Target: DUF1795 domain-containing protein from Massilia

Target sequence: MSQYNLDEASFDLHPDLKDRTVNQFIINDNGPSDFSFVISRAENFAETTVDAFAEHLAGELRKALPKFELVNKRALLVDGSAAVELHYTWRNGDSEMHQRQVAVFVRAASEEGTKALLLTGTSHGAFKDEWNTAFETMLGSMRLHAPVPAAGQADQES

Starting minibinder: DEDDEEPSELAALFIANPLLSAFPEEGSPELEEALNGAEKHYVEQAKSPEDYRRRKRAAKRRKRRVKAMLKRIYAQLRAQRRR

In silico complex, binder last:
């Protein structure tokens, strides 16, 4: 049993139940959103480093997304946990899609399995400066309930 | 084996996640265009006629799995908004 926290309550979640929660945040209520931010959860993957995980993720995206181009890949820490950002573009017909996606490990390999958060910012077209700043601010303010120690050990584990 | 080309749950999530982030409404024309474009893009990477046939079958399975995952997520998001 592990405690599960909602905004409104906490309860003990049975360990066989998988958390399929997705969090979605948008800016515009009246038309296309200039920026969106989505949090999803990956579990029980084989990769032991965020770099290997990010390479797997980038490979799947390249296979799936038309005109996929990786603009930048960077290592970072989110509340002391190892993370990697993929910044990429792709095309949906005539629309240019821009995404910044951070994978952060929140549970190292153990009997409970691996777990990562996927934090995705999306813009239709190039990110405006205000949304780049917002994305960085949200990442910098994130506090993990049970962060993996900051020693950078996730990048060195096999 | 055709099961070797079946997308994993993780692979489906990796594809569904950016689509969900870009297209918050289920059934939008833009989302359908993206799903069809992804299918076409995957098939167009074929290196031989045999690879083309294999990719065509795999792309349909991949699209179905991604759509199923998106459907579940959109239903969750609608239920949250009704509270």

Every structure and outcome here is a prediction, not an experimental measurement.

## Position 80

Q: Binder Gln80 grazes target Val22. How does glutamine 80 to lysine look for binding?

A: Unremarkable, with predicted binding about unchanged. Lysine only brushes target Val22 and Asn23, so this position probably contributes little. The starting design stays.

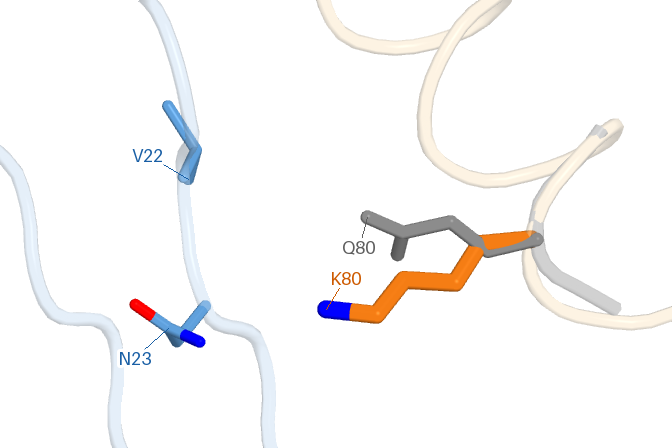
Glutamine 80 to lysine near Val22 and Asn23, with the old side chain gray, the new one orange and target residues blue. Throughout, dashed lines are the polar contacts of just the one model drawn; some don't hold up in repeat predictions, and the text doesn't count them.

## Position 41

Q: His41, in the binder's second helix, hydrogen-bonds to the target backbone at Arg62 and Leu65 and rests against Ala64, Leu65 and Pro66. Claim: histidine 41 to isoleucine leaves binding about equal. True or false?

A: False; predicted binding is far worse. Isoleucine keeps only the Pro66 contact, probably suffering because its nonpolar side chain cannot form hydrogen bonds.

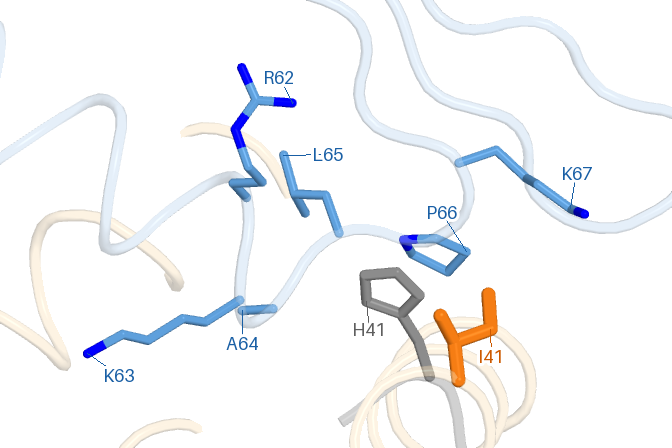
Histidine 41 to isoleucine beside target residues Arg62 through Lys67.

## Positions 9, 21 and 45

Q: Binder Glu9 forms a salt bridge with target Arg20, Ser21 hydrogen-bonds to target Ser36 and Thr122, and Gln45 to the target's Lys63 backbone. Are glutamate 9 to glycine, serine 21 to leucine and glutamine 45 to histidine likely to hurt?

A: Yes, they likely hurt badly. No reliable complex is predicted. Losing polar interactions may be responsible, but no single substitution can be blamed.

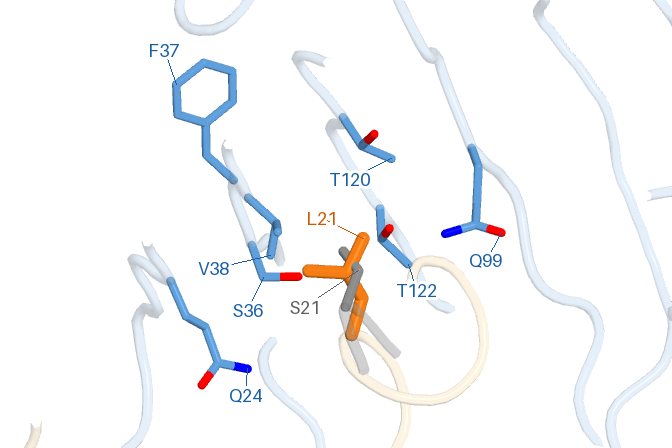
Serine 21 to leucine near target Ser36, Val38, Thr120 and Thr122.

## Positions 14, 18 and 62

Q: In the binder's first helix, Phe14 lies against target Phe53, His56, Leu57, Glu60 and Leu118, and Pro18 touches target Leu61. The binder's Arg62 makes little contact. Would you expect phenylalanine 14 to isoleucine, proline 18 to lysine and arginine 62 to valine to help?

A: No, they should greatly hinder engagement. The variant has no dependable placement. Shrinking one side chain and charging another could both disturb this largely nonpolar patch.

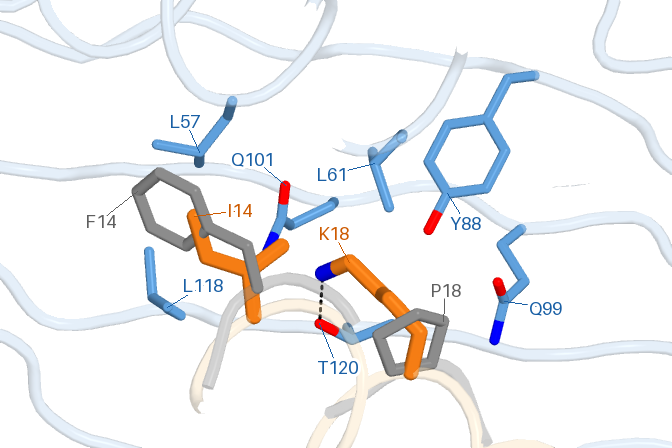
Proline 18 to lysine and phenylalanine 14 to isoleucine near target Leu57, Leu61 and Tyr88.

## Positions 34, 41 and 81

Q: Binder Ala34 sits against target Trp90, while His41 hydrogen-bonds to the target backbone and Arg81 to target Gln24. Do alanine 34 to lysine, histidine 41 to leucine and arginine 81 to valine make a better binder?

A: No, a far worse one is predicted, with its position uncertain. Leucine, like isoleucine, cannot supply histidine's hydrogen bonds, though the other substitutions may also matter.

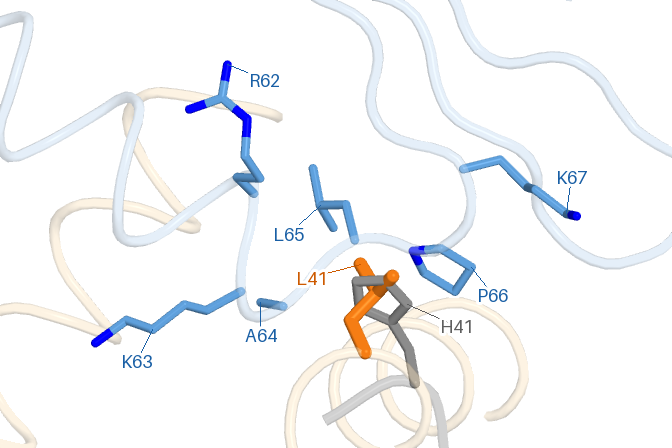
Histidine 41 to leucine, laid onto the earlier design's pose, beside target Arg62 through Lys67.

## Position 77

Q: Leu77, in the binder's strand, touches target Gln24. Does leucine 77 to lysine render the binder less effective?

A: Yes, much less effective in the prediction. Without a trustworthy complex, contacts cannot explain why; lysine's length or charge may be unwelcome.

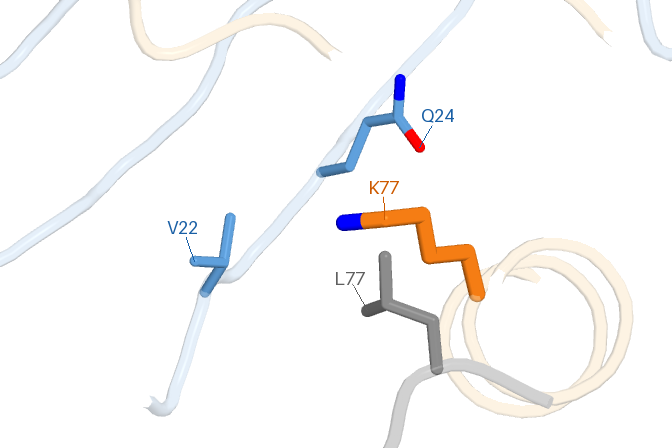
Leucine 77 to lysine near target Val22 and Gln24.

## Position 34

Q: Binder Ala34 meets target Trp90, and its backbone hydrogen-bonds to target Asn92. How does alanine 34 to threonine look?

A: Poor; predicted binding deteriorates. Threonine still meets both and adds target Pro66, but binder Phe23 loses target Met97 and His124. The branched side chain may displace its neighbors.

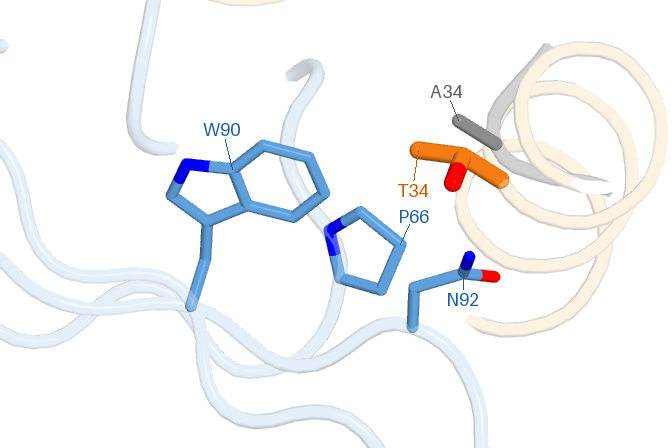
Alanine 34 to threonine among target Pro66, Trp90 and Asn92.

## Position 45

Q: Binder Gln45 hydrogen-bonds to the target's Lys63 backbone. Claim: the glutamine 45 to methionine variant and the best design so far bind about equally. True or false?

A: True, about equally in the prediction. Methionine lies against Lys63 instead, suggesting that the hydrogen bond is replaceable. The starting design stays.

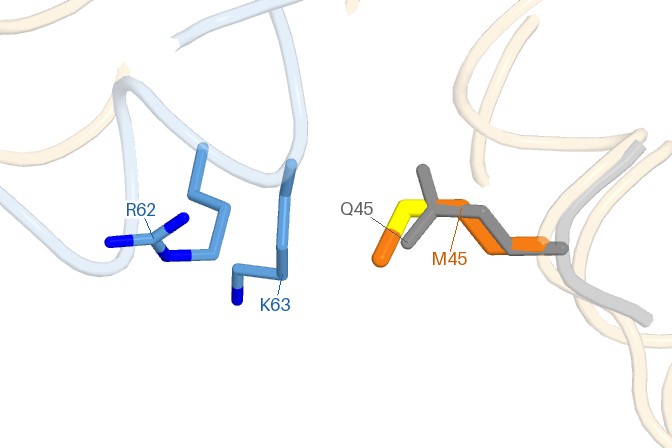
Glutamine 45 to methionine beside target Arg62 and Lys63.

## Positions 13, 18 and 26

Q: Binder Leu13 touches target Ala42 and Leu118, Pro18 touches target Leu61, and the loop residue Glu26 has no consistent partner. Could you tell me whether leucine 13 to phenylalanine, proline 18 to threonine and glutamate 26 to aspartate are likely to hurt?

A: No, together they should help, and all three are carried forward. Phe13 additionally reaches target Arg41. Thr18 adds contact with target Tyr88 and a hydrogen bond to Gln101, while Asp26 remains unengaged. Fuller packing and the new bond may explain the gain, though some nearby hydrogen bonds disappear and no substitution is isolated.

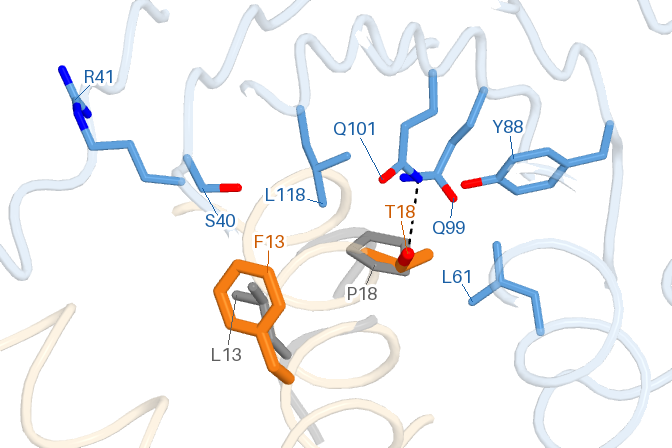
Proline 18 to threonine and leucine 13 to phenylalanine near target Arg41, Tyr88, Gln101 and Leu118.

## Position 37

Q: Gly37, in the binder's second helix, just brushes target Pro66. Would you expect glycine 37 to tryptophan to help?

A: No, it should severely hinder engagement. Tryptophan does lie against Pro66, so the contacts leave the decline unexplained; perhaps the ring is too bulky.

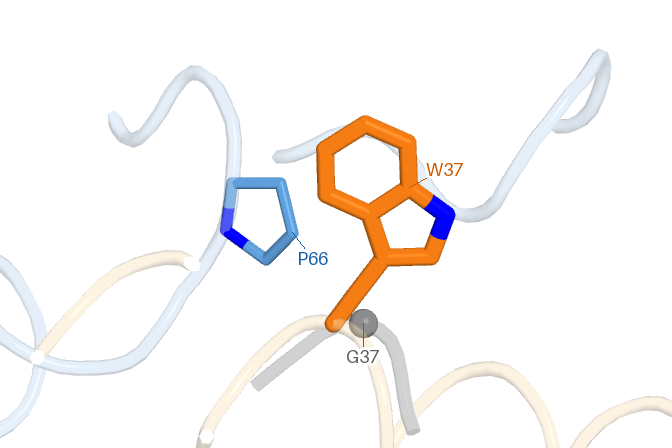
Glycine 37 to tryptophan beside target Pro66.

## Positions 14, 22 and 24

Q: Binder Phe14 covers the patch around target Phe53, and the backbones of Ala22 and Pro24 hydrogen-bond to target His124 and Gln24, respectively. Do phenylalanine 14 to isoleucine, alanine 22 to leucine and proline 24 to glutamine make a better binder?

A: No, a much worse one is predicted. Ile14 loses target Phe53, His56 and Leu118. Leu22 and the binder's new Gln24 find other partners, but both backbone bonds vanish. Any of these losses could contribute.

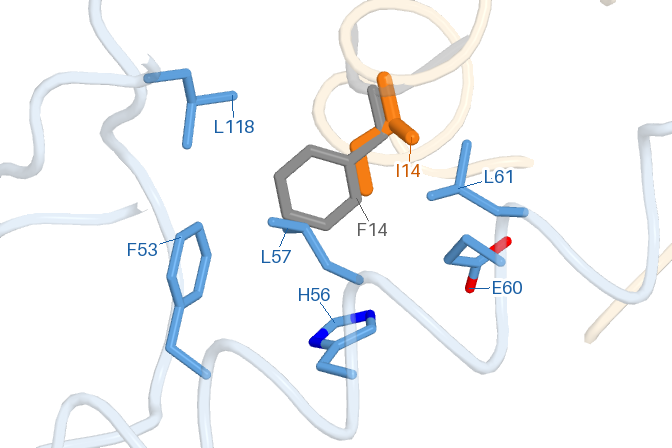
Phenylalanine 14 to isoleucine near target Phe53, His56, Leu57 and Leu118.

## Position 77 again

Q: Binder Leu77 rests on target Gln24. Does leucine 77 to serine render the binder less effective?

A: No, it is predicted to be more effective, and becomes the best design so far. Serine touches target Val22 as well as Gln24, and binder Leu20 gains target Val38, although other contacts are lost. Given lysine's result, a small, uncharged side chain may let the strand settle better.

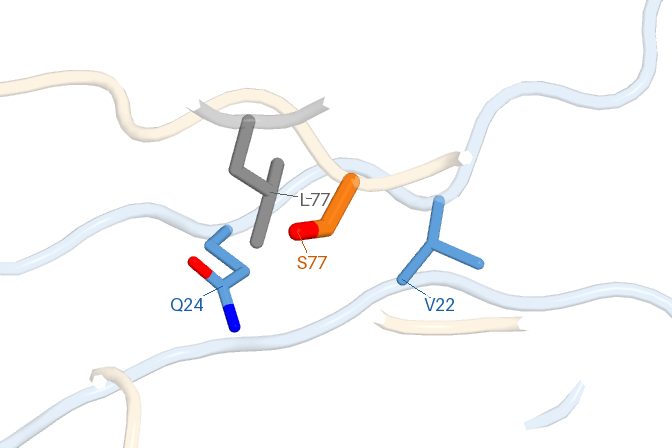
Leucine 77 to serine beside target Val22 and Gln24.

## Positions 11, 18 and 82

Q: Binder Ala11 touches target Glu60, Thr18 hydrogen-bonds to target Gln101, and Arg82 skims target Asp7 and Ile26. How do alanine 11 to glutamate, threonine 18 to valine and arginine 82 to glycine look?

A: Very poor; predicted binding deteriorates sharply. Glu11 puts negative charge beside Glu60, Val18 loses the Gln101 bond, and Gly82 makes no lasting contact. Repulsion and the missing hydroxyl are plausible causes, but cannot be separated.

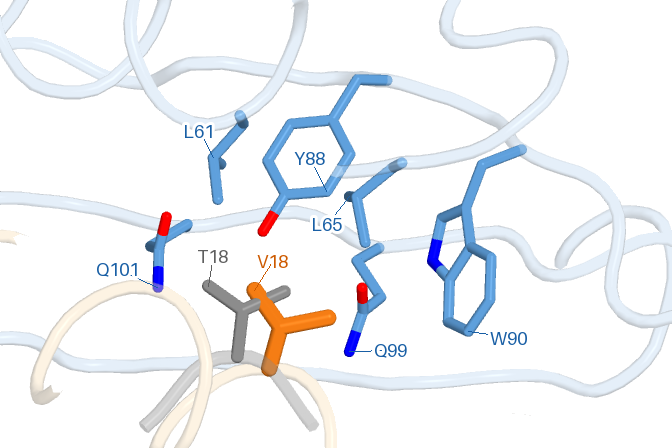
Threonine 18 to valine near target Leu61, Tyr88, Trp90 and Gln101.

## Position 14

Q: Binder Phe14 spans the patch from target Phe53 to Leu118. Claim: phenylalanine 14 to valine leaves binding about equal. True or false?

A: False; predicted binding is far worse. Valine reaches only target Leu57 and Leu61. Binder Leu10 picks up Phe53 and Leu57, but apparently cannot replace the ring's broad surface.

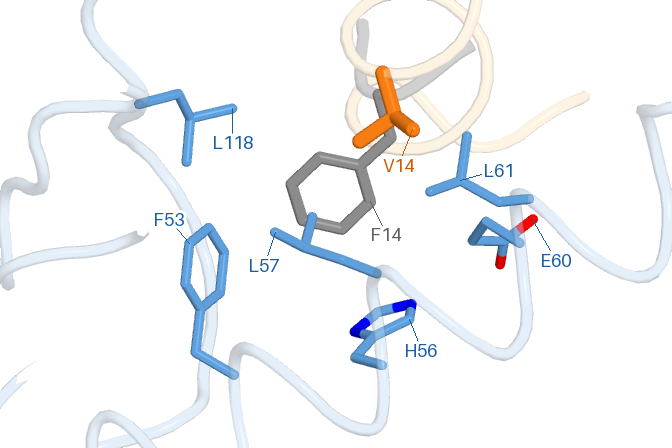
Phenylalanine 14 to valine near target Phe53, Leu57, Leu61 and Leu118.

## Positions 14, 25 and 78

Q: Binder Phe14 covers that same patch, Glu25 grazes target Asp29, and Arg78 has no regular partner. Are phenylalanine 14 to tyrosine, glutamate 25 to tyrosine and arginine 78 to methionine likely to hurt?

A: Yes, they likely hurt. Tyr14 keeps target Phe53, His56 and Leu57 but loses Glu60 and Leu118. Tyr25 hydrogen-bonds to the target's Gly31 backbone, and Met78 stays unengaged. Tyr14's hydroxyl may fit poorly, though its effect is not isolated.

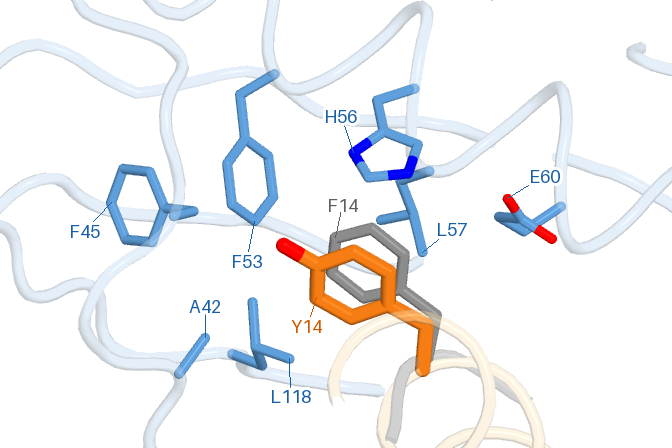
Phenylalanine 14 to tyrosine near target Phe53, His56, Glu60 and Leu118.

## The best design

The best design carries Phe13, Thr18, Asp26 and Ser77, and is predicted to bind far better than the starting one.

Final sequence: DEDDEEPSELAAFFIANTLLSAFPEDGSPELEEALNGAEKHYVEQAKSPEDYRRRKRAAKRRKRRVKAMLKRIYAQSRAQRRR

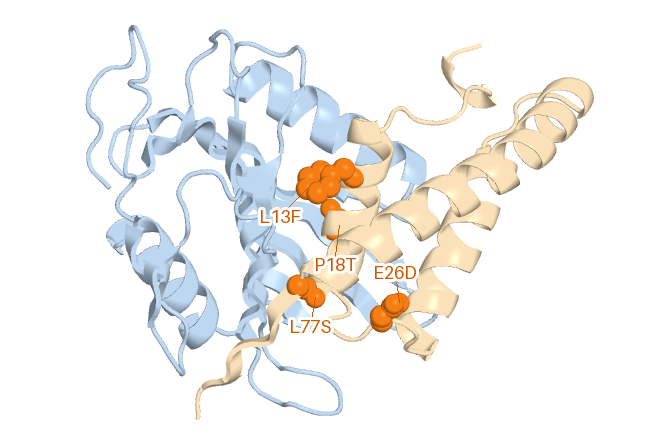
The final complex, with the target pale blue, the binder pale orange and substituted side chains as orange spheres.

## What this target wants

The predictions favor phenylalanine at binder position 14, covering target Phe53, Leu57 and Leu118, and histidine at 41, hydrogen-bonding to the target backbone. They favor small residues at 34, 37 and 77. Phe13 and Thr18 are favored as part of a group, offering an aromatic surface and a hydroxyl for target Gln101. Binder Ser21 and Phe23 also carry the modelled interface, though neither is tested alone, while positions 45 and 80 each tolerate a substitution.

The predictions argue against smaller aliphatic residues at 14, nonpolar ones at 41, added bulk at 34 or 37, and lysine at 77. More tentatively, they discourage negative charge at 11, beside target Glu60.